The target is an RHS Repeat protein, with the sequence: MGYDYSQPIAKIENATYAQVMTALGKTNTETLSYLQSYTESQIQTEIQKIRSAISTAQVTTITYIPLVGVSTMTDPRGEKITYHYDNFNRLEFVKDTQGNILKENKYNYKN

The starting minibinder has the sequence: QVILLDLFRDASSPSPGRLLASFQVARVQGLRDAAERIRRIVREAVGPSADPDGPDAYRDLSEADRRRIMRYFREAFGSPGAIAPRLR

Modelled complex:
């Protein structure tokens, strides 16, 4: 099984692997496999260490609703986009940080 | 330099919901090449009127097509500057 089935949780630009590991309190010989057992909240706390320690880093994070899809995406400036699903797990609304609708899908059945 | 953090939640084939999420994130974030490639896979596999914003479009995809969708999303998401700011 290749990485084609992996679930991206963060994208980090303008930072080296060494800088990221230092921000997480890890040596360069350690791995990030410990995150596999973490909750979503714990993962976001770890990633926040990167944002905080490396001011030039551009960090994007993604959270998920299990079996449904993407829940949130937070850009490097901290602006959050939220994804809202109907009762059939279809994307209904995409909203910005202020709650403005960026995208709305309408379906012909029962909404 | 771009570092992409991934998690393996299990080794199983991605669910229709995860495939849908990949397309929706690609579309909303302006990852146009990925969105178009995924749309093409869906239409080739399901039919020209298939709705890639619906979970029904992903329910019966072959393992190979599921693999391609996740690969296109990951490759596009990991590209420098690929995150688009807004759709409106």
């Amino acid at each position: 099984m290749g990485y084609d089935y992996s679930q991206p949780i963060a994208k980090i630009e303008n930072a080296t692997y060494a800088q990221v590991m230092t921000a997480l309190g890890k040596t360069n010989t350690e791995t990030l496999s410990y995150l596999q057992s973490y909750t979503e909240s714990q993962i976001q706390t770890e990633i926040q260490k990167i944002r905080s320690a490396i001011s030039t880093a551009q960090v994007t994070t993604i959270t998920y609703i299990p079996l449904v899809g993407v829940s949130t995406m937070t850009d490097p400036r901290g602006e959050k986009i939220t994804y809202h699903y109907d009762n059939f797990n279809r994307l209904e609304f995409v909203k910005d940080t202020q709650g403005n609708i960026l995208k709305e899908n309408k379906y012909n059945y029962k909404n | 330099q771009v570092i992409l953090l991934d998690l393996f939640r299990d080794a199983s084939s991605p669910s229709p919901g995860r495939l849908l999420a990949s397309f929706q994130v690609a579309r909303v974030q302006g990852l146009r090449d990925a969105a178009e490639r995924i749309r093409r896979i869906v239409r080739e596999a399901v039919g020209p009127s298939a709705d890639p914003d619906g979970p029904d479009a992903y329910r019966d995809l072959s393992e190979a097509d599921r693999r391609r969708i996740m690969r296109y999303f990951r490759e596009a998401f990991g590209s420098p500057g690929a995150i688009a700011p807004r759709l409106r």

All structures and changes in binding described here are computed predictions, not laboratory measurements.

## Variant 1: Ser12 and Phe77

The binder's substitutions are serine 12 to tryptophan and phenylalanine 77 to tyrosine. Ser12 grazes target Tyr5, while Phe77 lies against target Pro8, Lys11, Thr60 and Ile62. With both changes, the complex is predicted to be far less stable than at the start. No reliable pose emerges, but the surroundings of Phe77 may accommodate a hydroxyl poorly.

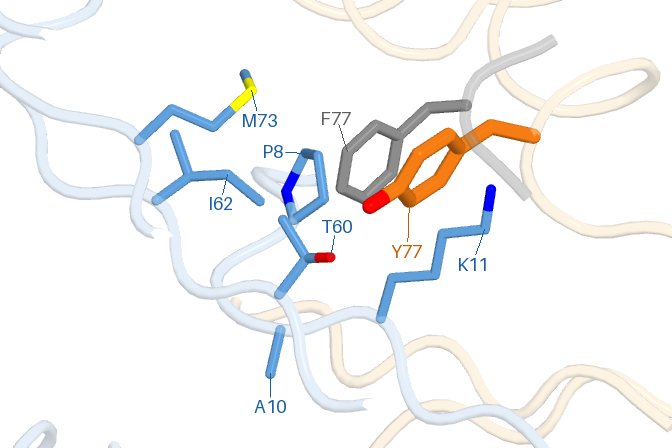
Phenylalanine 77 to tyrosine, with the old side chain gray, the new one orange, and target residues including Pro8, Lys11 and Ile62 blue. Throughout, dashed lines are the polar contacts of just the one model drawn; some don't hold up in repeat predictions, and the text doesn't count them.

## Variant 2: Ala11 and Leu87

Alanine 11 to methionine accompanies leucine 87 to glutamate. Ala11 brushes target Tyr5, and Leu87 has no consistent partner. This form is predicted to perform on a par with the starting design, which is retained. Binder Met11 and Met70 now rest on target Tyr5, without apparent benefit.

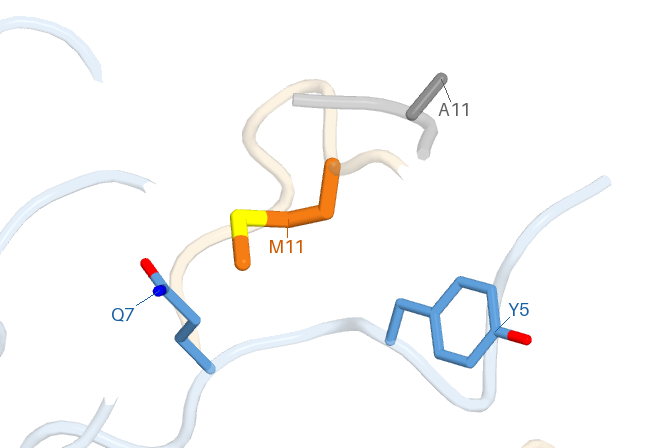
Alanine 11 to methionine near target Tyr5 and Gln7, with the old binder overlaid on the new pose.

## Variant 3: Leu4 and Pro80

Leucine 4 to isoleucine alters a strand residue touching target Lys11; proline 80 to aspartate alters a loop that skims target Glu13. The pair is predicted to reduce affinity. The binder cannot be placed with confidence, leaving the cause open.

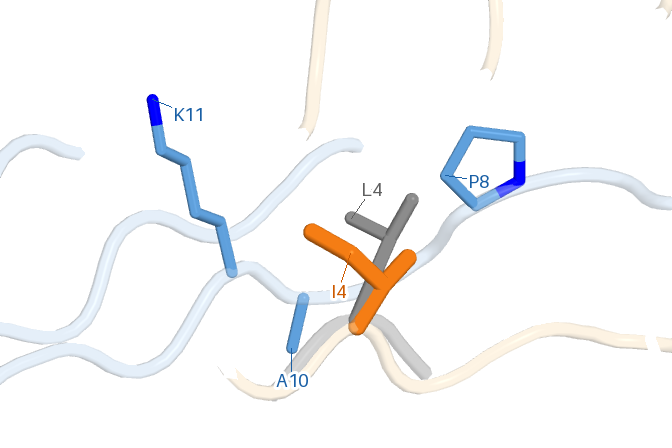
Leucine 4 to isoleucine beside target Pro8, Ala10 and Lys11.

## Variant 4: Ile3, Leu5 and Leu7

This variant changes isoleucine 3 to asparagine, leucine 5 to tryptophan and leucine 7 to valine. The original residues pair with the target backbone between Gln7 and Ile12 and pack against target residues including Tyr17, Ile9 and Leu35. Together, the substitutions shift predicted binding unfavorably. The pose is uncertain; altered size and polarity may spoil a fitted hydrophobic face.

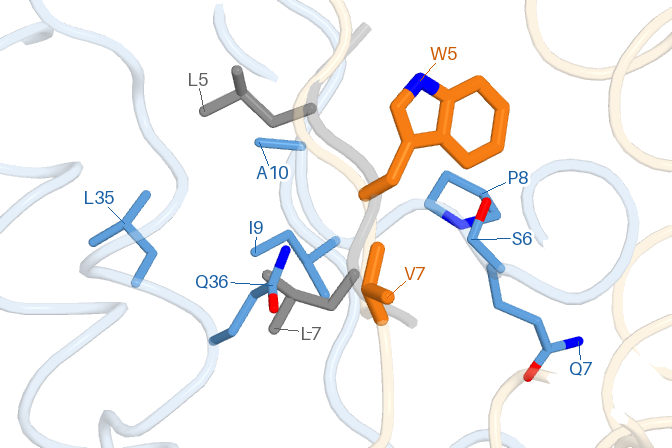
Leucine 5 to tryptophan and leucine 7 to valine near target Ile9, Ala10 and Leu35.

## Variant 5: Gln24 and Gly81

Glutamine 24 to leucine joins glycine 81 to glutamate. Gln24 contacts target Leu91, and the Gly81 backbone hydrogen-bonds to target Glu13. The complex is expected to be about as stable as before, so neither is kept. Leu24 additionally reaches target Lys103 while Glu81 loses the bond, changes that may cancel.

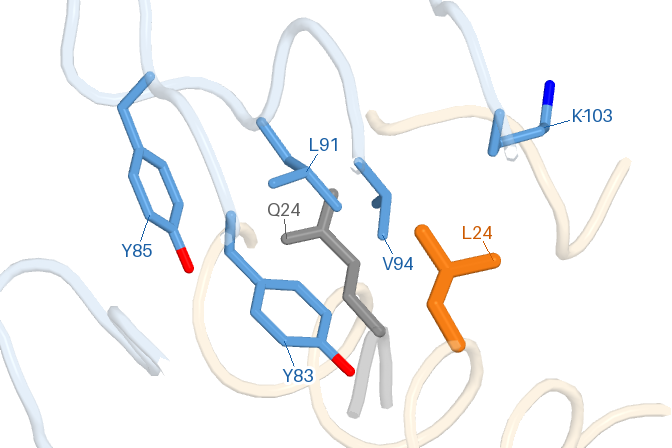
Glutamine 24 to leucine near target Leu91 and Lys103.

## Variant 6: Phe8 and Phe77

Phenylalanine 8 to lysine is combined with phenylalanine 77 to tyrosine. Phe8 lies on target Tyr3 and Ser6, and Phe77 on the patch around target Ile62. This form performs worse than the starting design in the prediction, with no dependable pose. Tyr77 is now common to two setbacks, although neither isolates it.

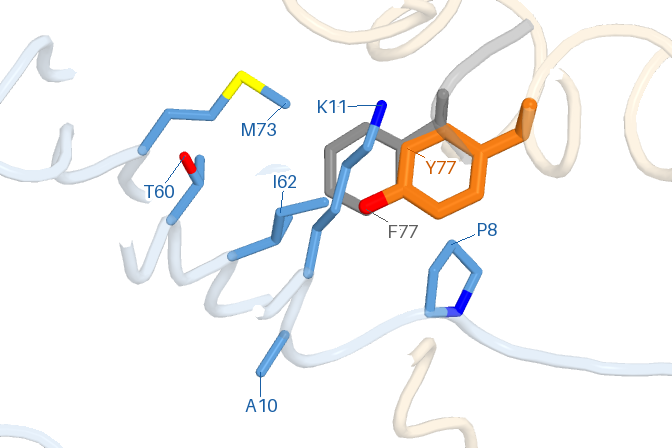
Phenylalanine 77 to tyrosine among target Pro8, Lys11, Thr60 and Ile62.

## Variant 7: Ala21 and Ala82

Alanine 21 to serine and alanine 82 to serine each add a hydroxyl. Ala21, in the first helix, meets target Val70; Ala82, in a loop, just reaches target Lys11. The pair is predicted to enhance affinity greatly and is carried forward as the best design so far.

Ser21 keeps its packing and hydrogen-bonds to the backbone of target Val70, while Ser82 bonds to target Lys11. Binder Arg18 also gains a backbone bond with target Val68. The serines plausibly satisfy nearby polar groups with little added bulk, though their shares cannot be separated.

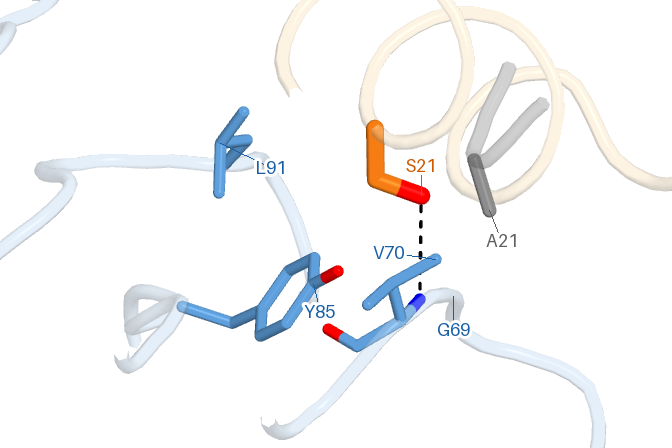
Alanine 21 to serine beside target Gly69, Val70 and Tyr85.

## Variant 8: Gln29 and Gly78

Glutamine 29 to phenylalanine and glycine 78 to tryptophan enlarge two helical residues. Gln29 rests on target Met73, and Gly78 scarcely meets target Lys11. Placed in the best design so far, they shift predicted binding very unfavorably. Phe29 now contacts target Lys11, Thr60 and Ile62, while binder Phe77 loses its backbone bond to that lysine, suggesting that the added bulk rearranges the interface.

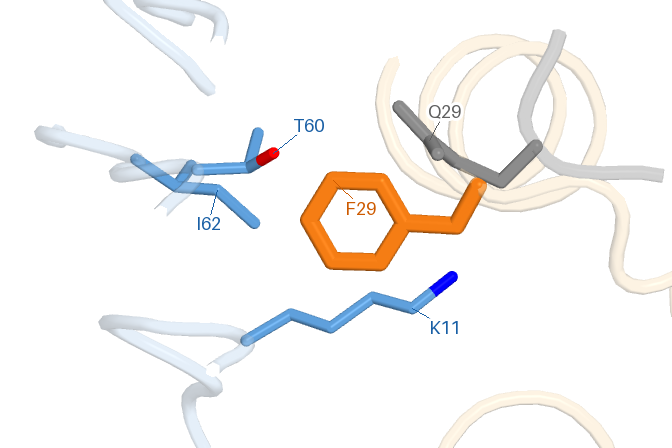
Glutamine 29 to phenylalanine near target Lys11, Thr60 and Ile62, with the old binder overlaid on the new pose.

## Variant 9: Ile3 and Pro14

Isoleucine 3 to leucine comes with proline 14 to leucine. Ile3 touches target Ile12 and Thr16, and Pro14 touches target Tyr5. With both, the modelled complex is far less stable. Leu14 preserves its contact, but Leu3 stops packing against target Ile12 despite keeping the backbone bond, and binder Phe8 loses its bond to target Gln36. Isoleucine's branching may help seat the strand.

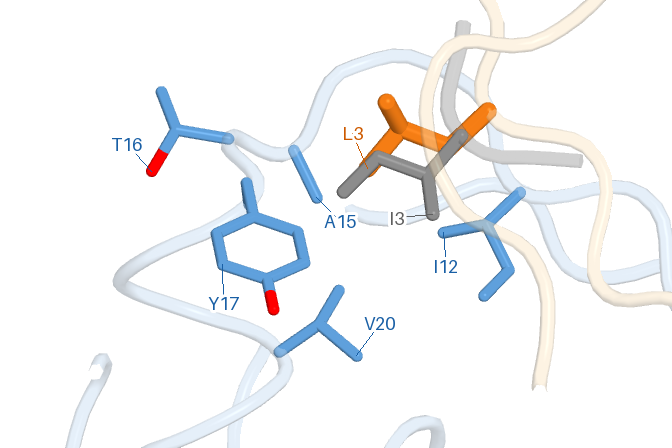
Isoleucine 3 to leucine beside target Ile12, Thr16 and Tyr17.

## Variant 10: Leu20 and Ser21

The substitutions are leucine 20 to tyrosine and serine 21 to glycine, at residues contacting target Leu91 and Val70, respectively. This form is predicted to perform worse than the best design so far. Tyr20 retains its partner, but Gly21 gives up the hydrogen bond and most of the packing. That loss, or glycine's low helix propensity, could be responsible.

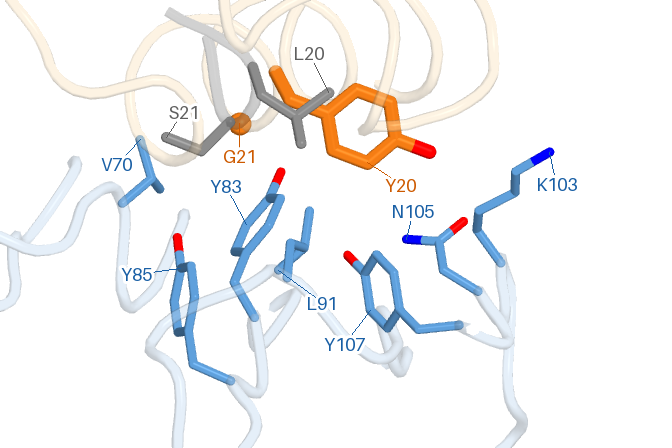
Leucine 20 to tyrosine and serine 21 to glycine near target Val70 and Leu91.

## Variant 11: Phe8, Asp10 and Ser79

Here the changes are phenylalanine 8 to methionine, aspartate 10 to asparagine and serine 79 to proline. Phe8 contacts target Tyr3 and Ser6, Asp10 lacks a regular partner, and the Ser79 backbone bonds to target Lys11. The set is predicted to reduce affinity sharply. Met8 stays on the target, but Pro79 disengages and binder Phe77 loses target Ala10 and Thr60. Proline, rigid and lacking an amide hydrogen, may distort this loop.

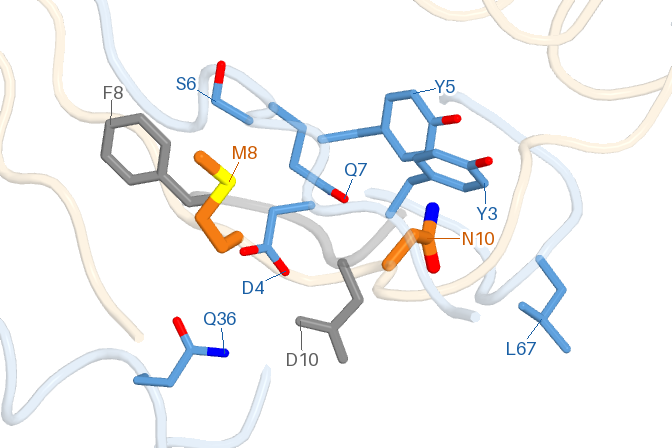
Phenylalanine 8 to methionine and aspartate 10 to asparagine near target Tyr3, Asp4 and Tyr5.

## Variant 12: Gln1, Leu5 and Asp6

Glutamine 1 to valine, leucine 5 to tyrosine and aspartate 6 to asparagine arrive together. Gln1 only brushes the target, Leu5 sits against target Ile9, Ala10 and Leu32, and Asp6 meets target Ser6. They shift computed binding very unfavorably. No trustworthy pose results, though tyrosine, like tryptophan earlier, may be too large for position 5.

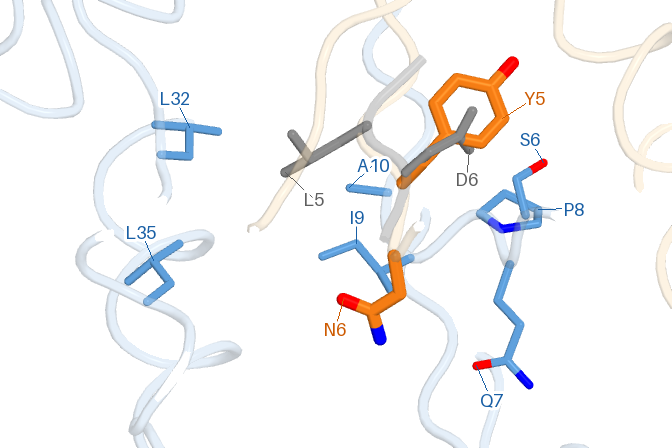
Leucine 5 to tyrosine and aspartate 6 to asparagine near target Ser6, Ile9 and Leu32.

## Variant 13: Val2 and Leu4

Valine 2 to serine and leucine 4 to valine shrink two strand residues that pack against target Lys11. With them, the complex is expected to be less stable. Both replacements make only glancing contact, and binder Ser82 loses its bond to that lysine. The larger side chains may hold the lysine in position.

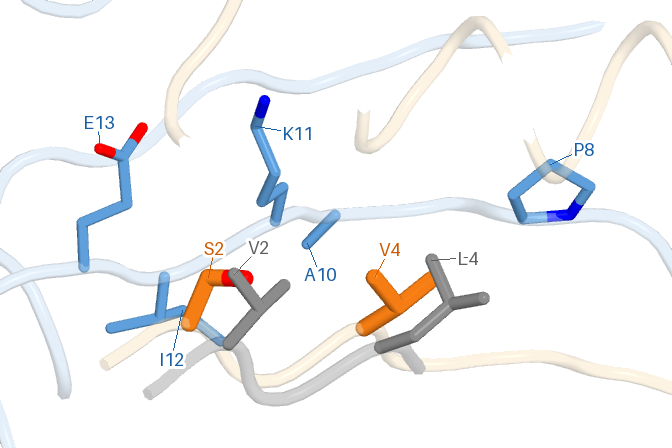
Valine 2 to serine and leucine 4 to valine near target Lys11 and Glu13.

## Variant 14: Phe8, Ser15 and Gln24

This variant changes phenylalanine 8 to leucine, serine 15 to leucine and glutamine 24 to phenylalanine. Phe8 touches target Tyr3 and Ser6, Ser15 skims target Leu67, and Gln24 meets target Leu91. Its predicted performance falls far below the best design so far. Leu8 keeps its partners, Leu15 packs against target Leu67, and Phe24 adds target Lys103 and Asn105. Binder Pro85 and Arg86 lose contacts, but the local packing does not explain the decline.

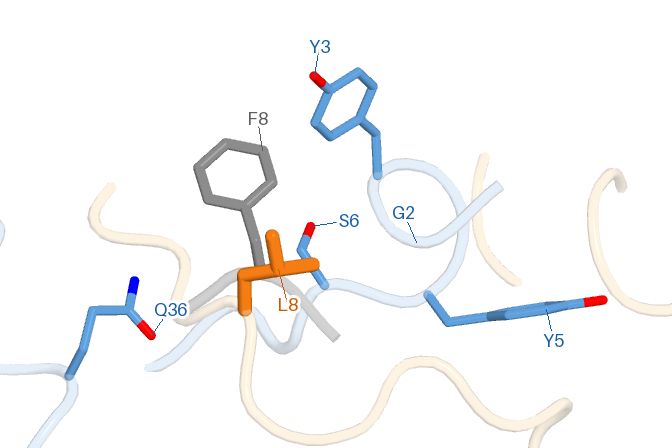
Phenylalanine 8 to leucine near target Tyr3, Ser6 and Gln36.

## Variant 15: Leu7 and Ser21

Leucine 7 to phenylalanine is paired with serine 21 to histidine. Leu7 nestles among target Ile9, Leu35, Gln36 and Ile43, and Ser21 bonds to target Val70. The prediction marks the pair as strongly affinity-reducing. The pose is unresolved, but either ring could crowd a site suited to a smaller residue.

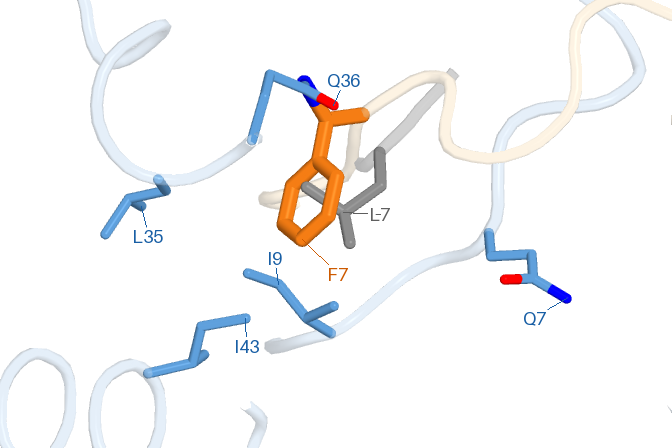
Leucine 7 to phenylalanine among target Ile9, Leu35, Gln36 and Ile43.

## Variant 16: Asp6 and Arg67

Aspartate 6 to tryptophan and arginine 67 to isoleucine replace two charges. Asp6 touches target Ser6, and Arg67 forms a salt bridge with target Asp4. In the best design so far, they greatly weaken predicted binding. The pose shifts, with Trp6 on target Pro8 and Ile67 on target Asp4 and Tyr5. The missing salt bridge and reduced packing by binder Phe77 may both contribute.

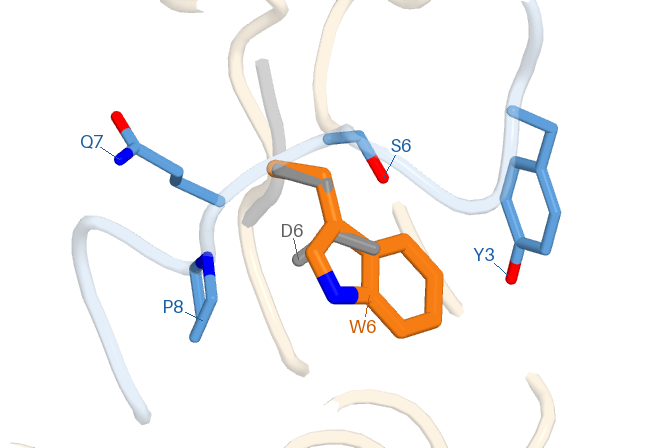
Aspartate 6 to tryptophan near target Ser6 and Pro8.

## Variant 17: Pro14, Pro16 and Arg18

Proline 14 to leucine, proline 16 to alanine and arginine 18 to glutamine cluster around the start of the first helix. Pro14 touches target Tyr5, Pro16 has no lasting contact, and Arg18 engages target Tyr64, Val68 and Gly69. The complex is predicted to be more stable, and all three are carried forward.

Leu14 keeps target Tyr5, while binder Gln18 and Ser15 settle against target Leu67. Removing the prolines may let this segment adjust. Leu14 also appears in the much poorer variant 9, so it cannot take the credit alone.

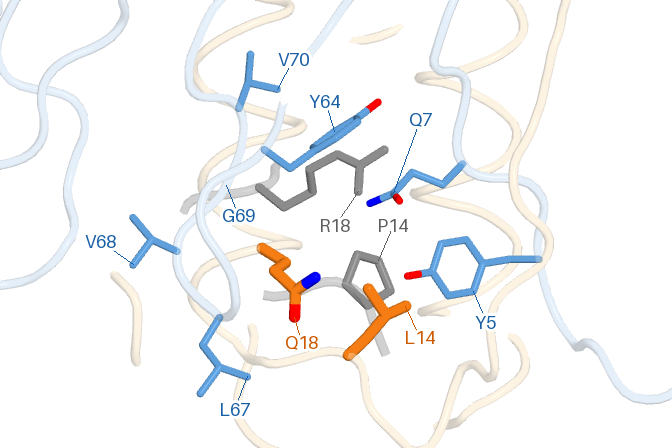
Arginine 18 to glutamine and proline 14 to leucine near target Tyr5, Tyr64 and Leu67.

## Variant 18: Phe8 and Ala11

Phenylalanine 8 to tyrosine accompanies alanine 11 to glutamine. Phe8 contacts target Ser6 and Gln36, while Ala11 grazes target Asp4 and Tyr5. This form is expected to perform worse than the best design so far. Tyr8 keeps both contacts and Gln11 adds a backbone bond with target Tyr3. The cost may lie elsewhere: binder Gln18 leaves target Leu67, and binder Gln24 loses its bond to target Leu91.

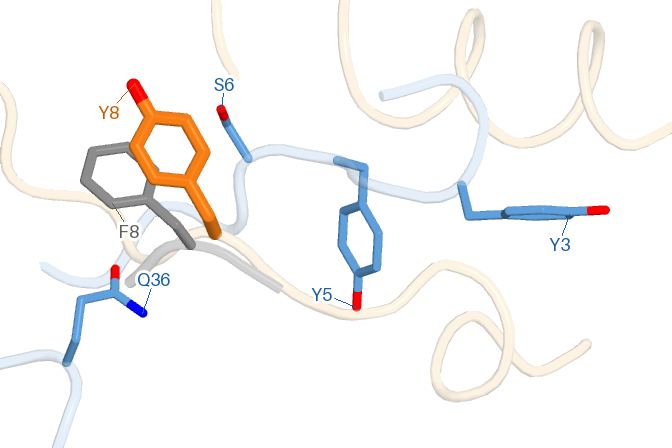
Phenylalanine 8 to tyrosine near target Tyr3, Ser6 and Gln36.

## Variant 19: Gly54 and Ile83

Glycine 54 to aspartate and isoleucine 83 to valine both fall in loops. Gly54 makes no persistent contact, while Ile83 lies on target Thr60 and Met73. The pair is predicted to enhance affinity and is kept. Asp54 has no steady partner either, and Val83 retains only target Met73, so the contacts do not explain the gain.

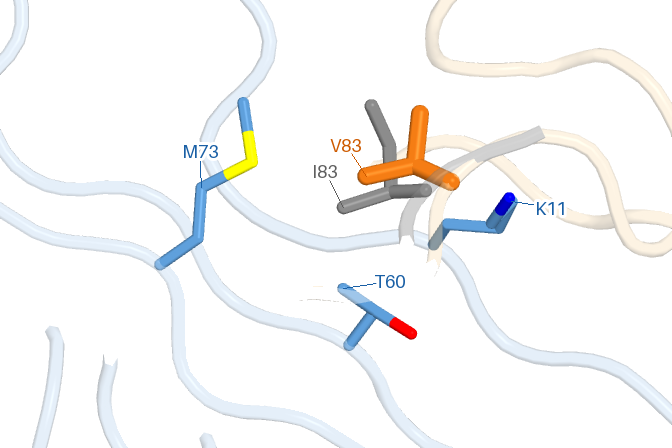
Isoleucine 83 to valine near target Lys11, Thr60 and Met73.

## The resulting design

Variant 19 is the best overall, with far better predicted binding than the start. It carries Leu14, Ala16, Gln18, Ser21, Asp54, Ser82 and Val83.

Its sequence is: QVILLDLFRDASSLSAGQLLSSFQVARVQGLRDAAERIRRIVREAVGPSADPDDPDAYRDLSEADRRRIMRYFREAFGSPGSVAPRLR

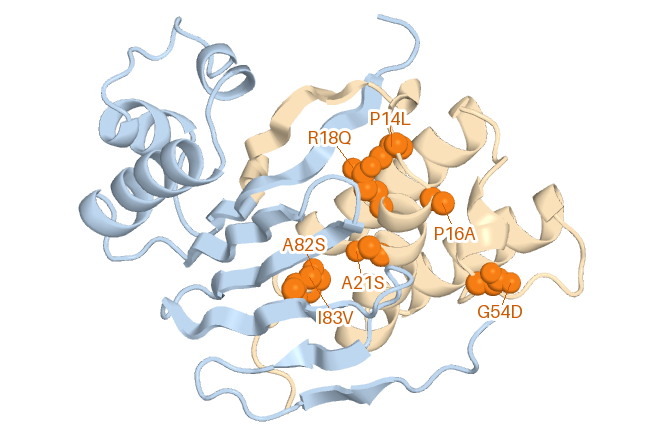
The final complex, with the target pale blue, the binder pale orange and side chains that differ from the start as orange spheres.

## What the target asks of a binder

The predictions favor a binder strand paired with the target backbone from Tyr5 to Ile12. Its aliphatic side chains appear closely fitted: Ile3, Leu5 and Leu7 on one face, and Val2 and Leu4 against target Lys11 on the other. Binder Phe77 covers the patch around target Pro8 and Ile62, and the following loop hydrogen-bonds to target Lys11 and Glu13.

Small hydrogen-bonding side chains are favored at binder positions 21 and 82, as are Leu14, Ala16 and Gln18 together, and Val83 with Asp54. The predictions discourage aromatic rings at binder positions 5, 7, 21 and 29, proline at 79, and replacement of Phe8 or Phe77. Because every variant combines substitutions, these preferences are inferences, but overall they favor close fit and well-placed hydrogen bonds over added hydrophobic bulk.